Engineer: The target is the large ribosomal subunit protein mL49 from Tuber: MLPTTNCYIVQRKIEPLPYFVHRTENNNFPVYQEYKAGGNKLQTRIRRVEGNLQFLRDQIESALRMEKGQVKISSLAGHVIVKGRRRDEIVRFLSDLGF

The starting binder is an antibody Fv: VH: QVQLQQSGAELVKPGASVKLSCKASGYTSPSNTIYWVKQRPGQGLEWIGEIDMDKGGTNFNEKFKSKATLTVDKSSSTAYMQLSSLTSEDSAVYYCTRKKLLSYWGQGTLVTVSA VL: DIQMTQSPASLSVSVGETVTITCRASENIYNLVAWYQQKQGKSPQLLVYAASNLGDGVPSRFSGSGSGTQYSLKINSLQSEDFGSYYCQHYSLFQTTFGGGTKLEIK

Co-folded model of the target and the binder:
Amino acid sequence: MLPTTNCYIVQRKIEPLPYFVHRTENNNFPVYQEYKAGGNKLQTRIRRVEGNLQFLRDQIESALRMEKGQVKISSLAGHVIVKGRRRDEIVRFLSDLGF
Amino acid sequence: QVQLQQSGAELVKPGASVKLSCKASGYTSPSNTIYWVKQRPGQGLEWIGEIDMDKGGTNFNEKFKSKATLTVDKSSSTAYMQLSSLTSEDSAVYYCTRKKLLSYWGQGTLVTVSA
Amino acid sequence: DIQMTQSPASLSVSVGETVTITCRASENIYNLVAWYQQKQGKSPQLLVYAASNLGDGVPSRFSGSGSGTQYSLKINSLQSEDFGSYYCQHYSLFQTTFGGGTKLEIK
Repeated sequence: MLPTTNCYIVQRKIEPLPYFVHRTENNNFPVYQEYKAGGNKLQTRIRRVEGNLQFLRDQIESALRMEKGQVKISSLAGHVIVKGRRRDEIVRFLSDLGF
Repeated sequence: QVQLQQSGAELVKPGASVKLSCKASGYTSPSNTIYWVKQRPGQGLEWIGEIDMDKGGTNFNEKFKSKATLTVDKSSSTAYMQLSSLTSEDSAVYYCTRKKLLSYWGQGTLVTVSA
Repeated sequence: DIQMTQSPASLSVSVGETVTITCRASENIYNLVAWYQQKQGKSPQLLVYAASNLGDGVPSRFSGSGSGTQYSLKINSLQSEDFGSYYCQHYSLFQTTFGGGTKLEIK
């Protein structure tokens, strides 16, 4: 029997970014380059987003110097969709945040 | 272990140019970007710009666009910053850093511009 | 460009005291804030990233907080090794701006 006693002293991560991006089962960022309308329309999708998607949208628009409306939310799917070919930039952004 | 080794101190005359180096060792992924930061004696930190070590792409603080030139030698994993048309305002310690978690800084290179 | 206004510029305190350093951004920066410690003659070292995450190996007496335009670094129960300069930083993919710094001195 272990001596006493600790209730776990949980040092919580108190920082909430008010969202979280979960990595895939293969430990990759869930960021995918997509082509819509027969390949003419480029966008980048962030999947597996939990929490405040509006915050992540606004954060990405700020961090990547994008105009308002160039980052959209799919509320049903829990995805954030970024106009253009941005996969490498978004992966770097999420990595720099510690995800 | 990531390490950034910077070139030695420089004493240069006004109007000259100087080329500083930052040699990276230890592999990091996914980012391979080197940042450059200026610190005048007794003053704070100023971001100069950055260079992608793989592709050579750069991004600058507008204040330094005409002052600093960033290059890379990929075979030696060395980033370079050339400072041109030196004045006393350029006397400072110059640091290079890695952008991943911003936890990897070189030791700094002192540049002294003296007539 | 985003400006970071850091205060106080200097602070004289004793070991064991609690210190709060603040930074105000010129616009909402969505928690894209880091804090650094720099001891004399040394390179800066990361303390906090993303406003409130402690860097690896950073003592729990350091904490970061804030949102929007207002961010703070708090040092509980100061130790003798905590004296030096502290800087906030706004960071994004295309821009990096440092606050003016706070020199923390022994009283």

Where does it sit?

Analyst: Mainly across the helices bearing F55 to A63 and E89 to L97. L:Y30 and L:L32 cover hydrophobic residues there, and H:E50 pairs with R92. H: and L: mark the heavy and light chains, unprefixed residues are the target's, and numbering is sequential along each chain. Every structure and change in binding here is computed, not measured.

Engineer: What does H:T33Y/L:Y30L do?

Analyst: It is predicted to be neutral, so the start remains the parent sequence. H:Y33 rests against R92 as threonine does. The smaller L:L30 keeps F55, D58 and Q59 but loses S62, and gains and losses elsewhere seem to cancel.

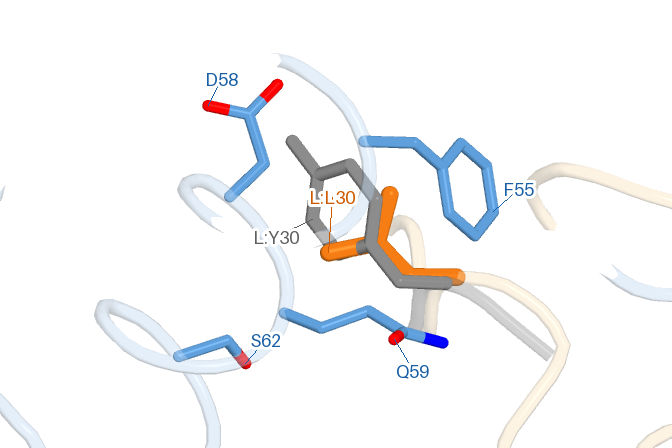
L:Y30L beside F55, D58, Q59 and S62, with the old side chain gray, the new one orange and target residues blue. Dashes in these pictures mark polar contacts in a single prediction; the text follows the consensus of the predictions, so the two can differ.

Engineer: And L:L32P/L:S92K?

Analyst: This pair is predicted to be severely damaging. L:L32 normally contacts Q59, A63, F93 and L97, and L:S92 touches A63. No reliable pose emerges, so it is only an inference that proline distorts CDR-L1 or lysine crowds the helix.

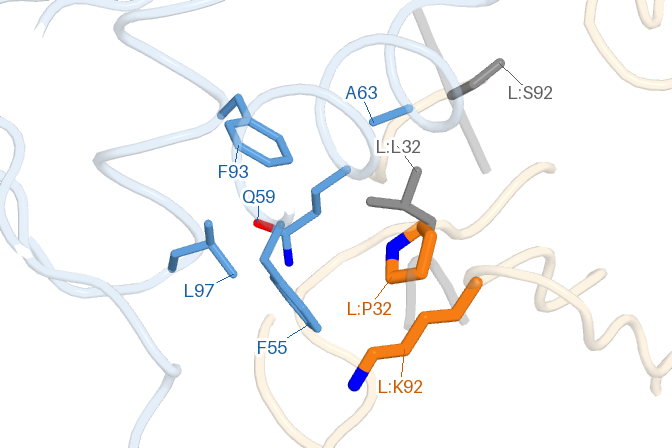
L:L32P/L:S92K with F55, Q59, A63, F93 and L97.

Engineer: What about L:S92N/L:L93H in CDR-L3?

Analyst: They are predicted to weaken binding. L:L93 has a backbone hydrogen bond to A63 and lies against L64, E89 and R92. In a different pose, histidine meets D58 and S62 instead, while L:N92 only grazes S62. These polar contacts apparently fail to compensate.

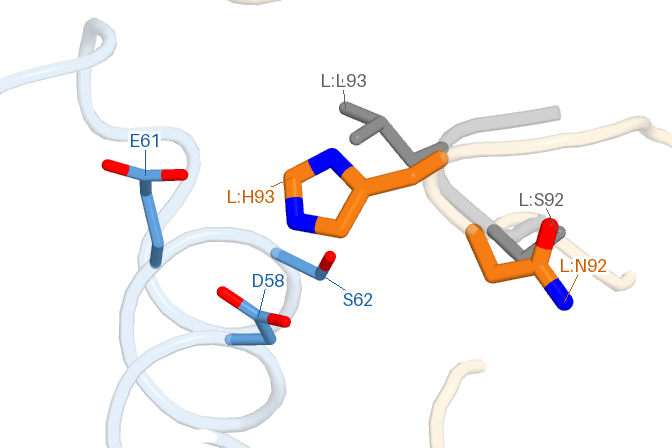
L:S92N/L:L93H near D58, E61 and S62, with the old binder overlaid on the new pose.

Engineer: How does H:K100H/L:Y49W fare?

Analyst: It is predicted to be highly deleterious. In the parent sequence, H:K100 brushes D96 and the framework residue L:Y49 leans on L97. Tryptophan may be too bulky, but without a dependable pose the cause is unclear.

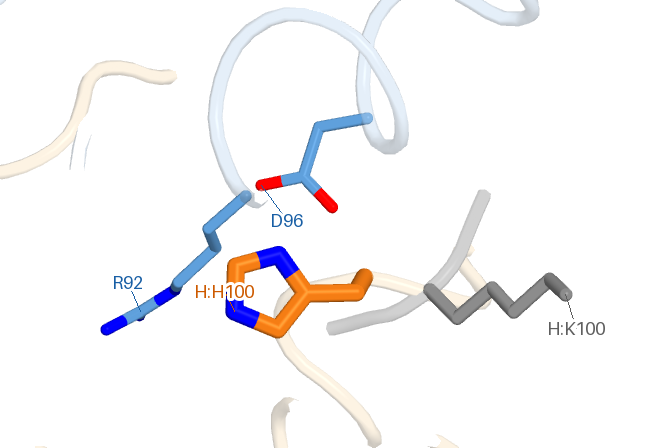
H:K100H near R92 and D96, with the variant overlaid on the earlier pose.

Engineer: And H:T33Y/L:Y30F?

Analyst: That is predicted to be beneficial and becomes the parent sequence. H:Y33 still meets R92, and L:F30 keeps all of tyrosine's contacts, including the backbone hydrogen bond to Q59. Only L:30 differs from round one, so phenylalanine outperforms leucine, perhaps by reaching S62. The contacts don't explain the gain over the start.

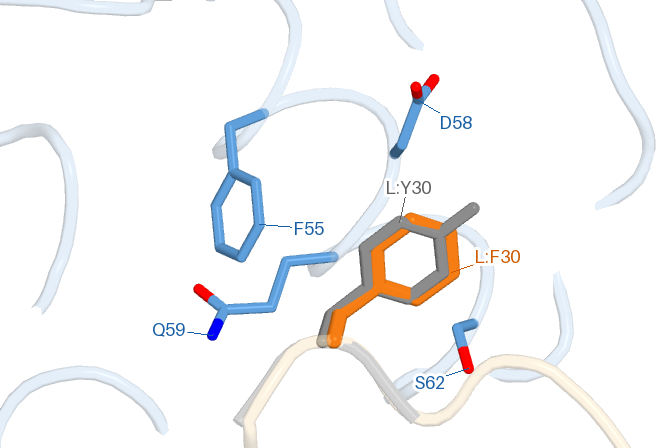
L:Y30F against F55, D58, Q59 and S62.

Engineer: What comes of H:K100Y/L:A50L?

Analyst: The pair is predicted to be tolerated, without gain, and is not kept. Tyrosine removes a positive charge near R92 but hardly reaches L97, while L:L50 fills out alanine's faint contacts with L17 and L97. Why this brings no benefit is unclear.

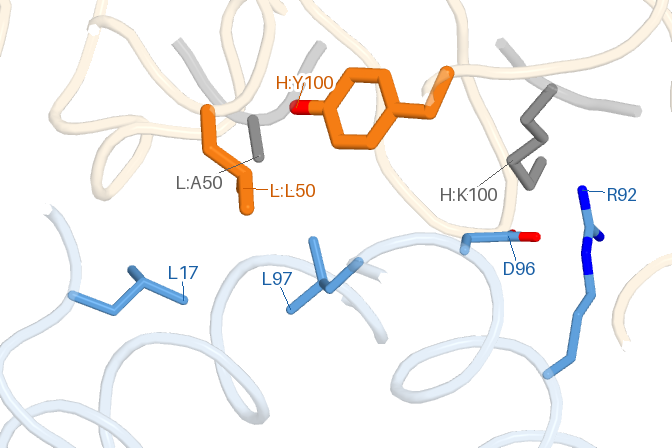
H:K100Y/L:A50L with L17, R92, D96 and L97.

Engineer: What about H:L101R/L:L93T?

Analyst: These mutations are predicted to strengthen binding, and both carry forward. CDR-H3 trades leucine's contact with D96 for an arginine salt bridge to E15. L:T93 touches A63 but gives up leucine's backbone bond and wider reach. As the pose shifts, L:D56 pairs with K13 and L:F30 loses its bond to Q59. The new charge pairs plausibly outweigh the losses.

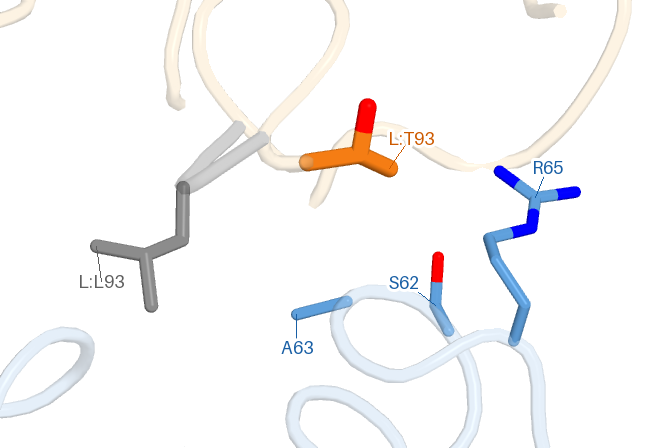
L:L93T near S62, A63 and R65, with the old binder overlaid on the new pose.

Engineer: And L:N53Y/L:Y91H?

Analyst: The combination is predicted to be harmful. L:Y53 lies more fully on P16 than asparagine does, but the pose changes. L:Y91 now hydrogen-bonds to E15, and the shorter histidine finds no stable partner, which may be the cost.

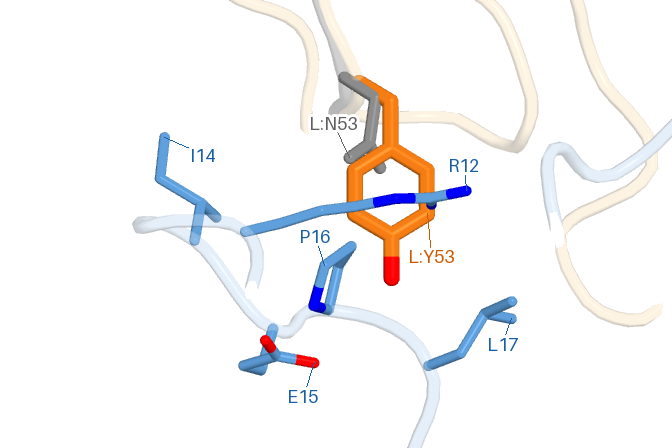
L:N53Y near R12, I14, E15, P16 and L17, with the old binder overlaid on the new pose.

Engineer: How about L:E27D/L:N53K?

Analyst: Binding is predicted to weaken sharply. L:E27 forms a salt bridge with R65 that aspartate, one carbon shorter, loses. L:K53 leaves P16 for the backbone of L97 in a different pose. Reach may matter as much as charge.

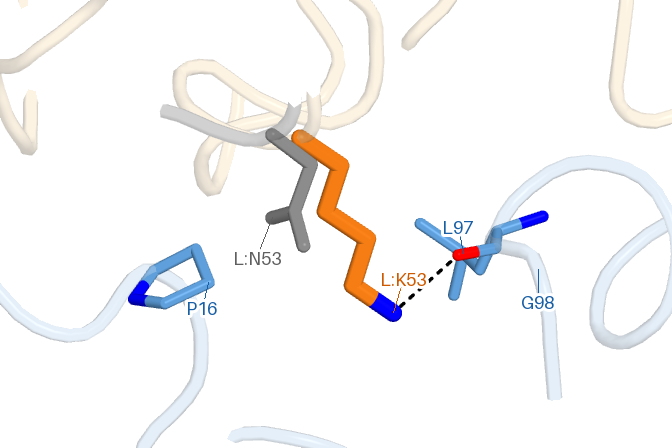
L:N53K near P16, L97 and G98, with the old binder overlaid on the new pose.

Engineer: What does H:Y33Q/L:N31L/L:T96I do?

Analyst: It is predicted to be advantageous, giving a new parent sequence. H:Q33 stays against R92, and L:96 makes no lasting contact as either residue. L:N31 has lost its hold by now, whereas leucine settles on L17 and F55. That hydrophobic match is a likely contributor, though no variant isolates it.

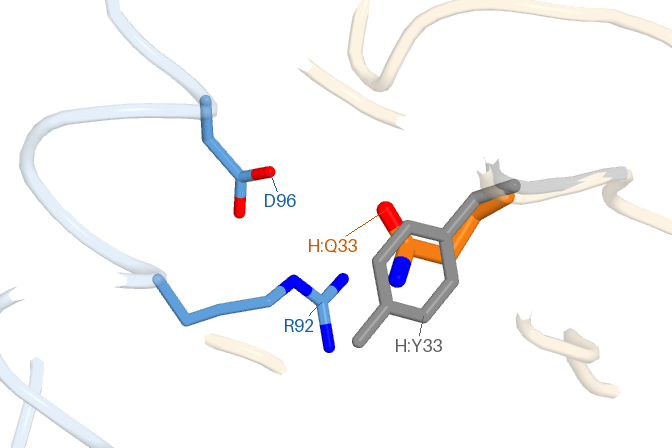
H:Y33Q near R92 and D96, with the old binder overlaid on the new pose.

Engineer: And H:S29E/H:E50S/H:K100R?

Analyst: This set is predicted to be deleterious. H:29 stays clear of the target, and H:R100 preserves the salt bridge that lysine now makes with D96. Serine at H:50 gives up the bridge to R92, the likeliest cause.

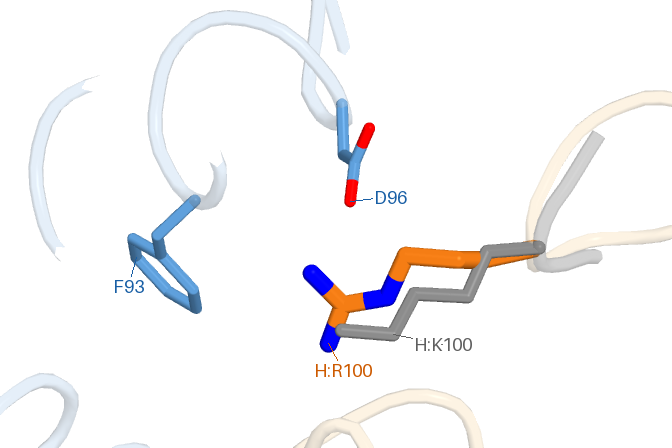
H:K100R beside F93 and D96.

Engineer: What about H:S31N/L:S92D?

Analyst: They are predicted to be damaging. Where both serines only skim the target, H:N31 hydrogen-bonds to S95 and D96, and L:D92 touches A63 and pairs with R65. The pose changes, however, and these added bonds don't explain the decline.

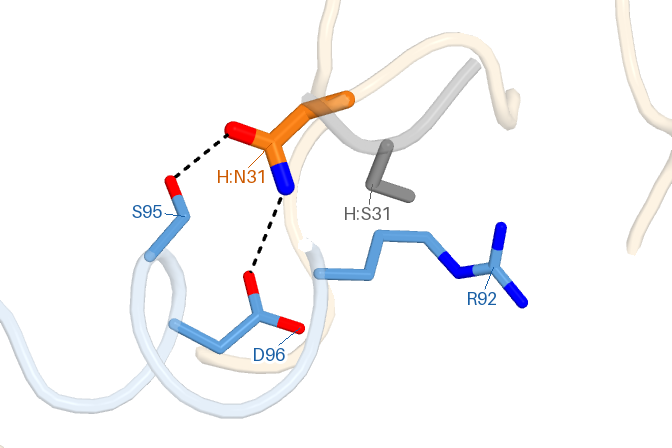
H:S31N near R92, S95 and D96, with the old binder overlaid on the new pose.

Engineer: How does H:Y27D/H:S29T/L:F94M fare?

Analyst: It is predicted to be harmless but no better, so the parent sequence stands. H:27 stays off the target and H:T29 merely brushes V10. L:M94 keeps phenylalanine's contact with R92 but loses F93, suggesting some latitude there.

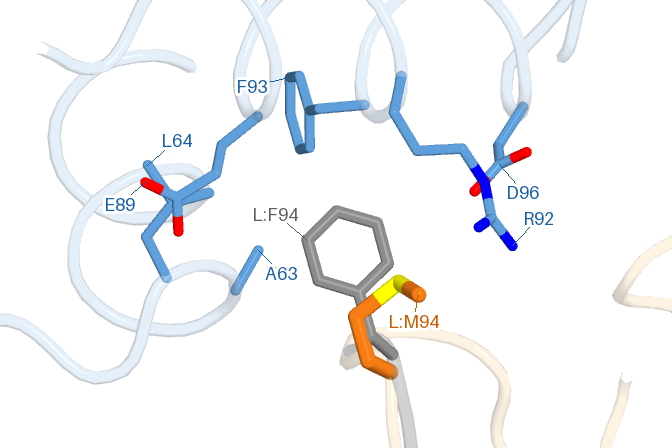
L:F94M with A63, L64, E89, R92, F93 and D96.

Engineer: And H:G26F/L:Y91L/L:S92Q?

Analyst: That is predicted to be very harmful. H:26 touches nothing either way, and L:Q92 moves from A63 to R65. Leucine cannot supply L:Y91's hydrogen bond to E15, and the shifted pose also breaks H:K100's bridge to D96. Both losses probably count.

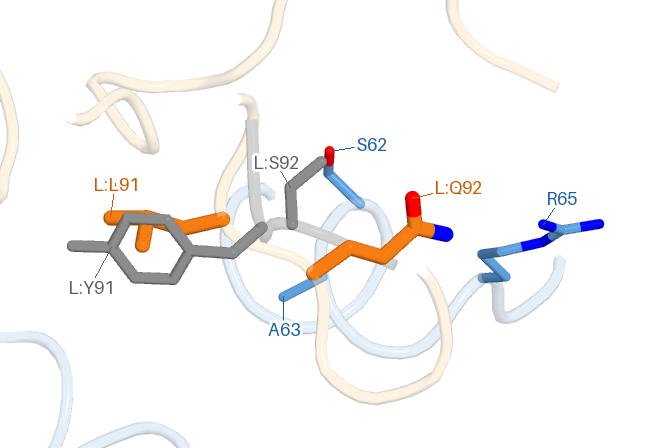
L:Y91L/L:S92Q near S62, A63 and R65, with the old binder overlaid on the new pose.

Engineer: What comes of H:T28I/L:F30Y/L:L93 restored by L:T93L?

Analyst: The three together are predicted to weaken binding. H:28 remains out of contact. The two reversions restore backbone bonds to Q59 and A63, and L:L93 swaps R65 for L64 and E89. But the pose shifts, breaking the H:K100 bridge to D96 and H:Y35's hydrogen bond to R92, which may matter more.

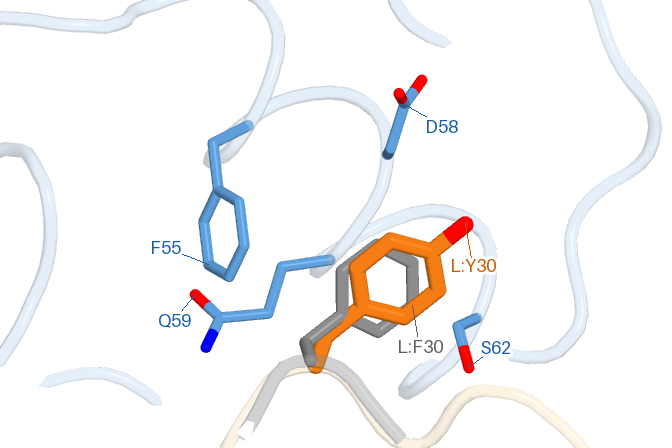
L:F30Y with F55, D58, Q59 and S62.

Engineer: And H:K100N/L:F30Y?

Analyst: This too is predicted to be deleterious. L:Y30 again adds the Q59 bond, but uncharged H:N100 lets go of D96. In the shifted pose, H:K99 takes over that bridge while sitting near the like-charged R92, probably a poorer arrangement.

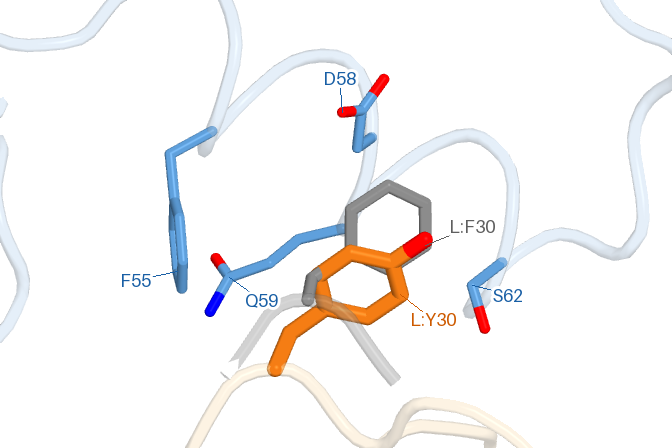
L:F30Y beside F55, D58, Q59 and S62.

Engineer: Which design comes out best?

Analyst: The one from round ten, carrying H:T33Q/H:L101R/L:Y30F/L:N31L/L:L93T/L:T96I. It is predicted to bind far better than the start, with a confidently modelled interface: VH: QVQLQQSGAELVKPGASVKLSCKASGYTSPSNQIYWVKQRPGQGLEWIGEIDMDKGGTNFNEKFKSKATLTVDKSSSTAYMQLSSLTSEDSAVYYCTRKKRLSYWGQGTLVTVSA VL: DIQMTQSPASLSVSVGETVTITCRASENIFLLVAWYQQKQGKSPQLLVYAASNLGDGVPSRFSGSGSGTQYSLKINSLQSEDFGSYYCQHYSTFQITFGGGTKLEIK

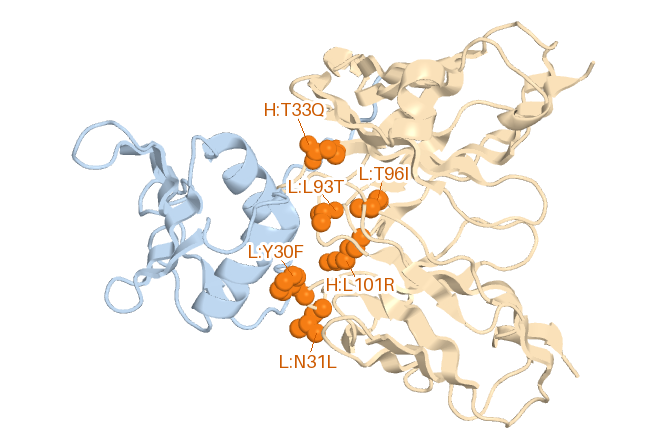
The final complex, with the target pale blue, the binder pale orange and side chains that differ from the start as orange spheres.

Engineer: So what does this target want?

Analyst: The predictions favor hydrophobic contact supported by charge pairs. That means phenylalanine at L:30 over F55 to S62, and leucines at L:31 and L:32 against L17, F55 and L97. L:T93 sits by A63 and R65, while L:94 accepts phenylalanine or methionine against R92.

Positive side chains suit H:100 and H:101, facing D96 and E15, and acidic ones suit H:50, L:27 and L:56, facing R92, R65 and K13. Tyrosines at L:91 and H:35 supply hydrogen bonds to E15 and R92.

The predictions argue against shortening or neutralizing those salt-bridge partners, replacing L:Y91 or enlarging L:S92, and they call for caution with proline at L:32 or tryptophan at L:49. These warnings are inferences, since no mutation appears alone. A new bond seems worth little if the pose moves and existing pairs break.